An antibody Fv against a protein from plasmid pRGI00460

This site set aromatic rings among acidic and basic side chains, so a binder had to cover greasy surface without stranding the charges beside it. The target was a protein, or one domain of it, from plasmid pRGI00460 of an uncultured bacterium. All structures and outcomes here are a structural model's predictions, likely but unverified by experiment.

Target sequence: MDVVIRDAKTIEEFKNRRADMEQRATHYYETHRAACEDWRDGEPSRALYSWDGSFIVEYTSGRWWHYRDTSSGVEWY

Starting Fv: VH: QVQLVQSGAEVKKPGSSVKVSCKASGGSFSEYVIGWVRQAPGQGLEWMGVIDILLDKADYPQRFQGRVTITADESTATAYMELRSLRSDDTAVYYCARIVILLLTRRYFAYWGQGTLVTVSS VL: DIQMTQSPSSLSASVGDRVTITCRASDMIDSFVNWYQHKPGEAPKLLIYSASSLHTGVPSRFSGSGSGTDFTLTINNLQPEDFATYYCQQNFNRFISFGGGTKVEIK

The predicted pose of the binder on its target:
């Protein structure tokens, strides 16, 4: 899985952000897939933060989803 | 160091359109998110829309939907904002700015162009 | 859409004063608030992100606070170069909006 990291000033900052984003992408993937009877998107291939305050996970299918934490759980669209 | 240089001032008639350019230098333009913000005389800052260049996706507030088109040309590292059907109350300084996205809570307009004055008068 | 109500619309203060500018969001936006300074003839400048975090290169006399719906920008030891208009901006979702601005005049 690739992550898009912008404006990291140090190698340590880059590595920390990559780890955090990979964990977030895995969490969203597992949560979303668990809510689907017939998951067809495969596995996470790319992840990035969006300007609109969502987190984007692109899948091996070529499909990508926006994810957001809410008080009632994870949303996707 | 990212720099954004905008096209020069324009004087336009009502009913026409304007296309303001925003040329980026320094960095990886294909990964940029460019927002557009304007300020009319005596008024505050007003968000006009955005383009995520990596995703090739633009988005606009409802009040500008249908009147604004935001595009980017990766070969020239230039973003564009076109405002159509100009009215006198579109007279404003128009800014492009790069949105820096570091974390969910750490997102902001960081690198601004110098501004482009567009005057709409008969 | 989330509206940001900023107050006061203007104020006058002396060099050395402490000034406080407020923004209220029409909905819960956690800490998704940025603050900008805008001087005539210049582009806006980021001061504060995430309600309270100081942007690089910004003097420490600037500070931000708040969460939820009520946010403040505080300028301690006001300087002549702080004459400007200040804007809050929410980025909670895709409906970005700015407050109406607060013009700070040095007296």
């Amino acid at each position: 899985m690739d992550v898009v990291i912008r404006d990291a000033k140090t190698i340590e900052e880059f590595k920390n952000r990559r780890a955090d984003m990979e964990q977030r992408a895995t969490h969203y993937y597992e949560t979303h897939r668990a809510a689907c009877e017939d998951w067809r998107d495969g596995e996470p291939s790319r992840a990035l933060y969006s300007w609109d305050g969502s987190f984007i996970v692109e899948y091996t299918s070529g499909r990508w989803w926006h994810y957001r934490d809410t008080s009632s759980g994870v949303e996707w669209y | 160091q990212v720099q954004l240089v905008q096209s020069g001032a324009e004087v336009k008639k009502p009913g026409s359109s304007v296309k303001v350019s925003c040329k980026a230098s320094g960095g990886s333009f294909s990964e940029y998110v460019i927002g557009w913000v304007r300020q009319a005389p005596g008024q505050g800052l007003e968000w006009m829309g955005v383009i995520d260049i990596l995703l090739d996706k633009a988005d606009y507030p409802q009040r500008f939907q249908g009147r604004v088109t935001i595009t980017a040309d990766e070969s020239t590292a230039t973003a564009y904002m076109e405002l159509r059907s100009l009215r006198s109350d579109d007279t404003a300084v128009y800014y492009c700015a790069r949105i820096v996205i570091l974390l969910l809570t750490r997102r902001y307009f960081a690198y601004w162009g110098q501004g482009t004055l567009v005057t709409v008068s008969s | 859409d989330i509206q940001m109500t900023q107050s006061p619309s203007s104020l006058s203060a002396s060099v050395g004063d402490r000034v406080t500018i407020t923004c209220r969001a029409s909905d819960m936006i956690d800490s998704f608030v940025n603050w900008y300074q805008h001087k005539p003839g210049e582009a806006p400048k980021l001061l504060i992100y995430s309600a309270s975090s100081l942007h690089t290169g910004v003097p420490s006399r600037f500070s931000g606070s708040g969460s939820g719906t009520d946010f403040t920008l505080t300028i301690n030891n006001l300087q002549p170069e702080d004459f400007a208009t200040y804007y809050c901006q929410q980025n909670f979702n895709r409906f970005i909006s700015f407050g109406g601005g607060t013009k700070v005049e040095i007296k």

Binder residues are marked HC (heavy chain) or LC (light chain) and numbered sequentially along each chain; unmarked residues are the target's. Initially, both chains surrounded the target's loop residue W51, while CDR-H3 also reached D7, R17 and Y49.

The first candidate combined HC L102->I and HC R107->L in CDR-H3, and computed binding went sharply down. The leucine had lain against D7 and R17, and the arginine had hydrogen-bonded to the W51 backbone, which a leucine side chain cannot do. No reliable pose emerged, and the blame could not be divided.

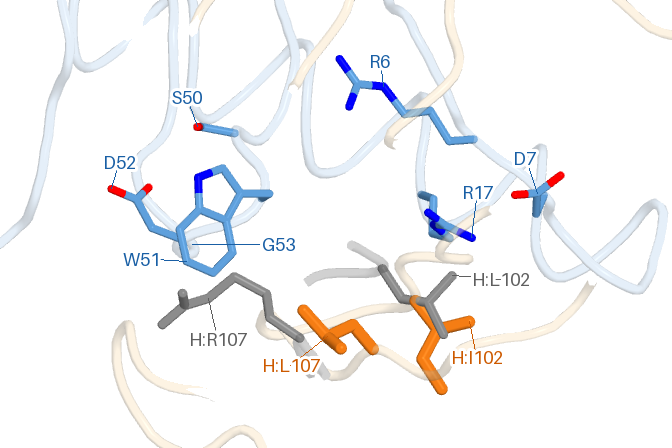
HC L102->I and HC R107->L near D7, R17 and W51, with old side chains gray, new ones orange and target residues blue. Throughout, dashed lines are the polar contacts of just the one model drawn; the description keeps to bonds found in a majority of the models.

HC L104->W, also in CDR-H3, ranked far lower. The leucine had rested on Y49, G53 and S54. The variant could not be placed with confidence, but an indole may be too bulky there.

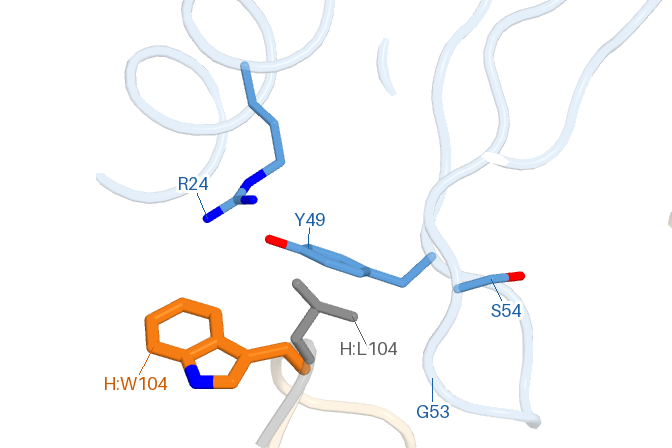
HC L104->W beside Y49, G53 and S54.

With HC V50->D in CDR-H2, the modelled interaction got much weaker. The valine had pressed against W51. No dependable pose resulted, though burying a carboxylate against that ring would plausibly be costly.

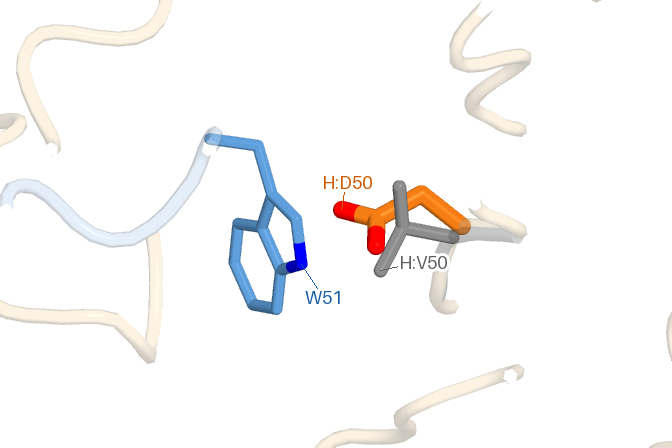
HC V50->D near W51, laid onto the earlier design's pose.

LC N93->Y in CDR-L3 was computed to be strongly unfavorable. The asparagine had only grazed D52 and R68, so there was little contact to lose. Crowding by the ring was a possible cause, although the variant's placement was uncertain.

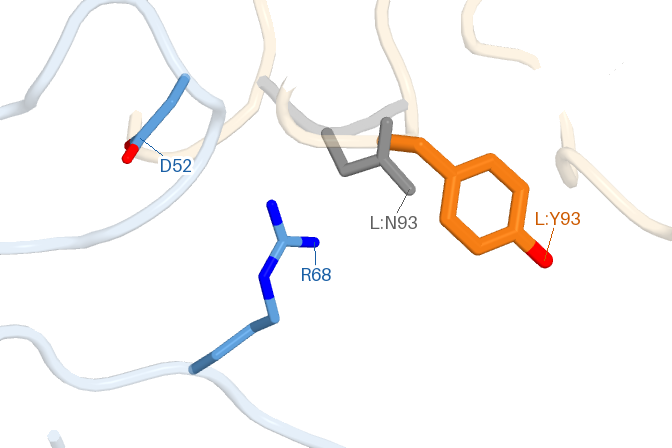
LC N93->Y near D52 and R68, laid onto the earlier design's pose.

Pairing HC I101->T in CDR-H3 with LC T56->D in CDR-L2 had a negative predicted effect. The isoleucine had spanned Y49, S50 and W51, whereas the LC threonine had just brushed K9. Lost hydrophobic cover could explain this, but the replacements came together and gave no trustworthy pose.

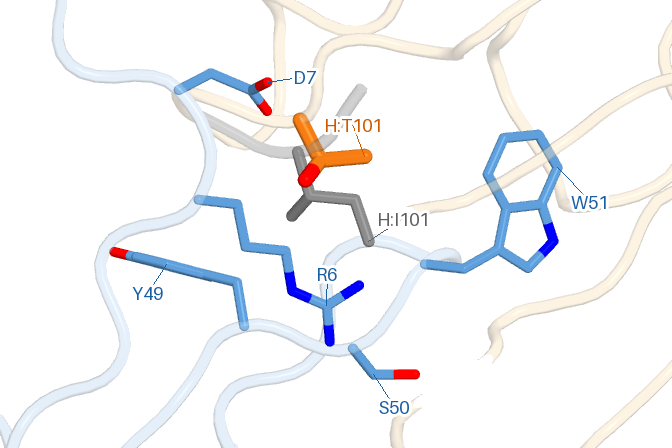
HC I101->T beside Y49, S50 and W51.

HC L55->D in CDR-H2 with LC R94->Y in CDR-L3 ranked much lower. Both original side chains had lain against tryptophans, the leucine on W64 and the arginine on W51. Either contact may have suffered; the model settled on no clear arrangement.

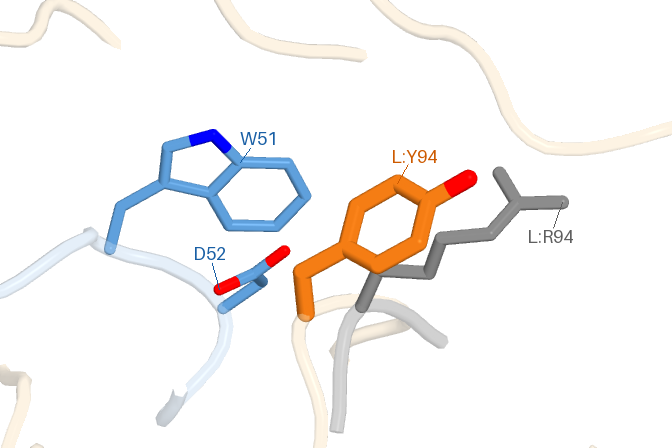
LC R94->Y near W51 and D52, laid onto the earlier design's pose.

Computed binding went down for HC V100->I plus HC L103->Y in CDR-H3. The valine had scarcely reached D7, and the leucine had sat on Y49. Both replacements added bulk, but without a credible pose neither could be singled out.

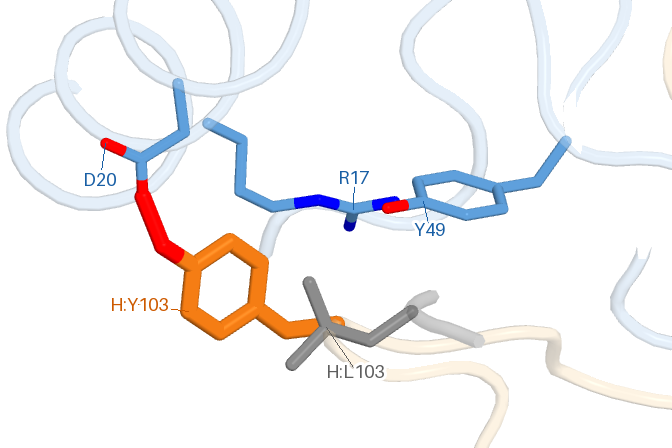
HC L103->Y near R17, D20 and Y49.

For HC L104->S, the modelled interaction got stronger, and this candidate became the running best. Serine kept the Y49 contact and exchanged packing on G53 and S54 for a hydrogen bond to the G53 backbone. Taken with the tryptophan result, this suggested that a small polar group suited the spot better than a large hydrophobe.

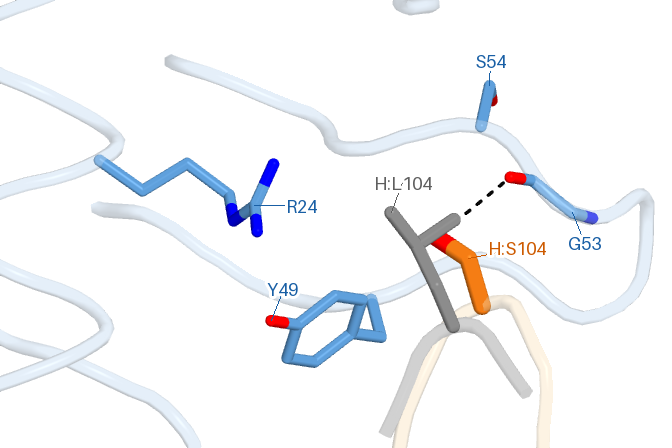
HC L104->S beside Y49, G53 and S54.

HC R98->G in CDR-H3 with LC I96->Y in CDR-L3 was computed to be unfavorable. Glycine gave up the salt bridge to D7, while tyrosine stayed on W51 and added a hydrogen bond to its backbone. HC V33, HC W47 and LC R94 left W51 as HC D52 and HC K57 moved onto it. Either the lost charge pair or this reshuffling could have been responsible.

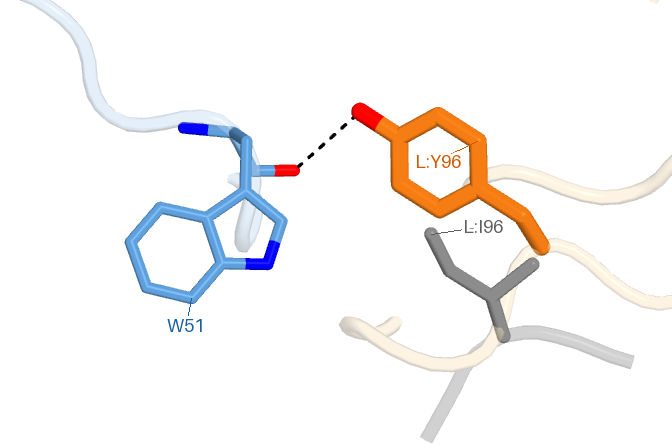
LC I96->Y against W51.

The predicted effect of HC I101->E was strongly negative. A charge replaced the hydrocarbon that had covered Y49, S50 and W51, and no convincing pose remained. Like the earlier threonine pair, this was consistent with a need for nonpolar packing here.

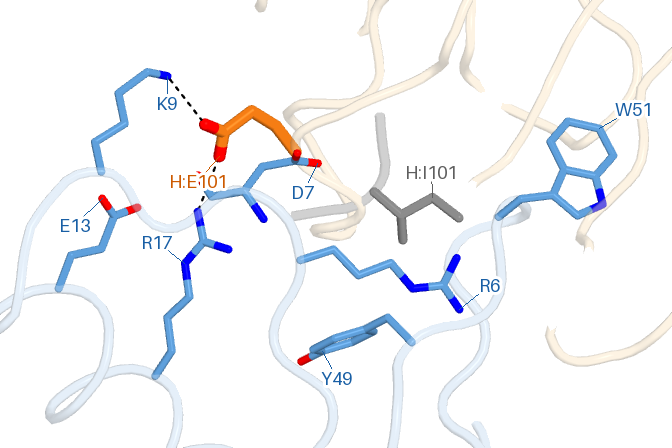
HC I101->E among D7, R17, Y49 and W51.

LC N93->K ranked lower. Lysine packed on R68, which asparagine had hardly met. Elsewhere, HC R107 gained contact with D52 and HC S104 lost its hydrogen bond. Neighboring positive charges may have hurt, though size would account for both lysine and tyrosine.

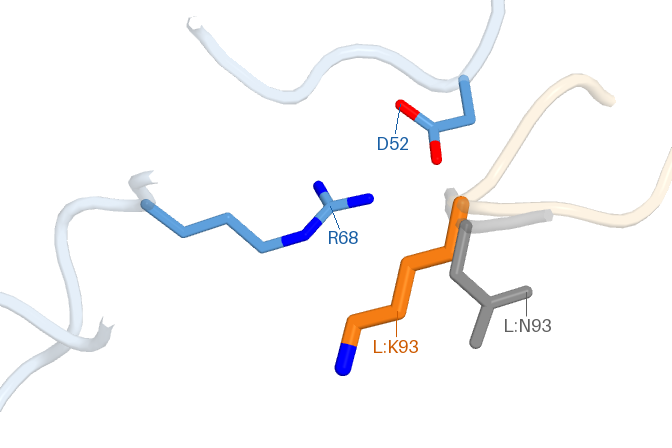
LC N93->K near D52 and R68.

With HC L103->D, computed binding went up, giving a new running best that also carried HC S104. Aspartate lay against Y49 as leucine had, and the serine's hydrogen bond to G53 disappeared. These contacts did not explain the gain.

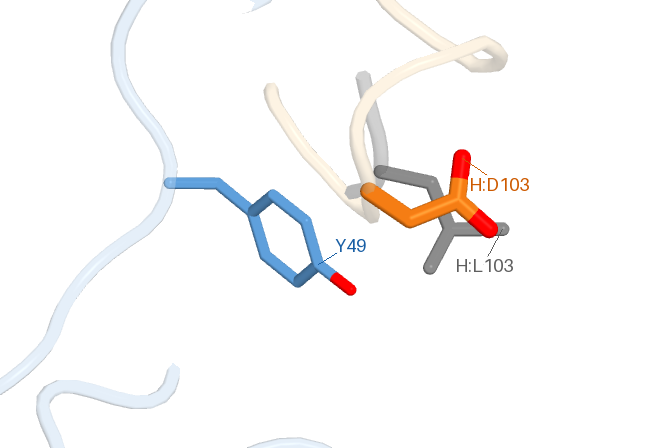
HC L103->D against Y49.

HC R98->K with HC I99->W in CDR-H3 was computed to be favorable, and both were carried into the running best. Lysine preserved the D7 salt bridge. Where isoleucine had by now only skimmed W51, tryptophan packed on it and hydrogen-bonded to its backbone. HC D59 gained a hydrogen bond to W51, and the HC I101 backbone bonded to D7 and R17, although that residue left Y49 and S50, and HC R107 stopped packing on W51. Fuller enclosure of W51 may have helped, but neither replacement was made alone.

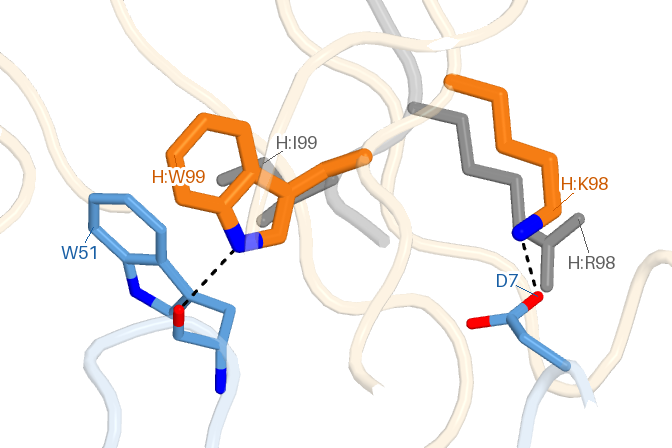
HC I99->W and HC R98->K with W51 and D7.

LC N93->G left computed binding essentially unchanged and was not kept. A faint contact with D52 vanished, LC R94 came off W51 and D52, and LC I96 came off W51. The position apparently tolerated shrinking better than growth.

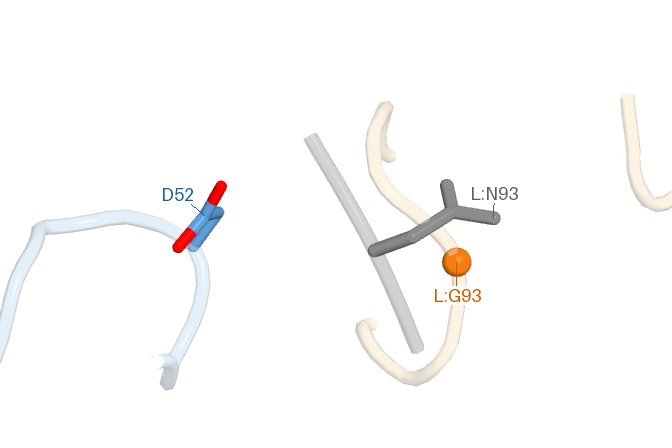
LC N93->G near D52.

The modelled interaction got weaker with HC R107->Y. Tyrosine still lay on D52 and G53, but hydrogen-bonded to the backbone of D52 instead of W51. HC S104 lost Y49 while HC I101 regained it. Arginine's bond to W51, or its charge near D52, probably mattered, which would also fit the earlier leucine pair.

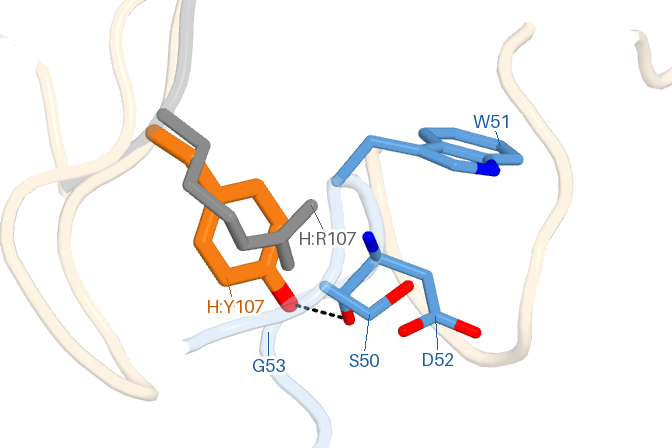
HC R107->Y beside W51, D52 and G53.

HC W99->Y ranked about level, so tryptophan stayed. Tyrosine still packed on W51, but the hydrogen bonds to it from this position and HC D59 were gone, as was the HC R107 contact with D52. Aromatic packing therefore seemed more important than those bonds.

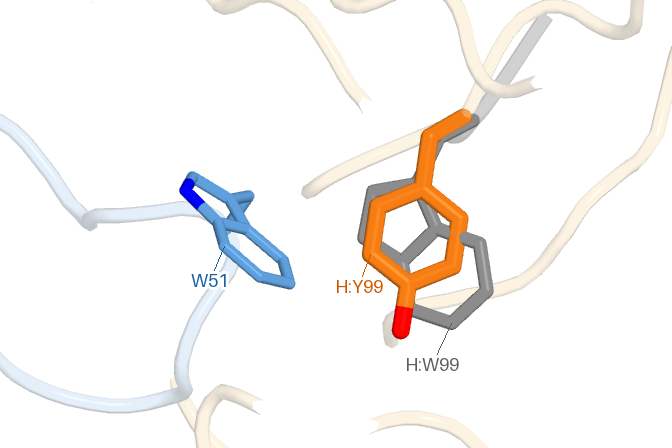
HC W99->Y against W51.

The best design overall carried HC R98->K, HC I99->W, HC L103->D and HC L104->S, all in CDR-H3. It ranked far higher than the start, with a confidently predicted interface.

Final Fv: VH: QVQLVQSGAEVKKPGSSVKVSCKASGGSFSEYVIGWVRQAPGQGLEWMGVIDILLDKADYPQRFQGRVTITADESTATAYMELRSLRSDDTAVYYCAKWVILDSTRRYFAYWGQGTLVTVSS VL: DIQMTQSPSSLSASVGDRVTITCRASDMIDSFVNWYQHKPGEAPKLLIYSASSLHTGVPSRFSGSGSGTDFTLTINNLQPEDFATYYCQQNFNRFISFGGGTKVEIK

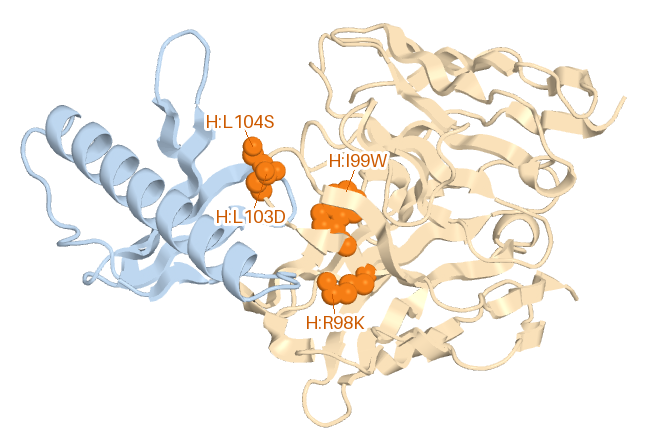
The final complex, with the target pale blue, the binder pale orange and side chains differing from the start as orange spheres.

The predictions favored enclosing W51 with nonpolar side chains at HC V50 and HC I101 and an aromatic ring at HC 99, supported by HC V33 and HC W47. Around that core, the preferred designs kept a positive charge at HC 98 for D7, arginine at HC 107 for the W51 backbone, and HC L102 against D7 and R17. Beside Y49, the model favored smaller polar residues, aspartate at HC 103 and serine at HC 104. It argued against acids at HC 50 and HC 101, tyrosine at HC 107, and large side chains at HC 104 or LC 93.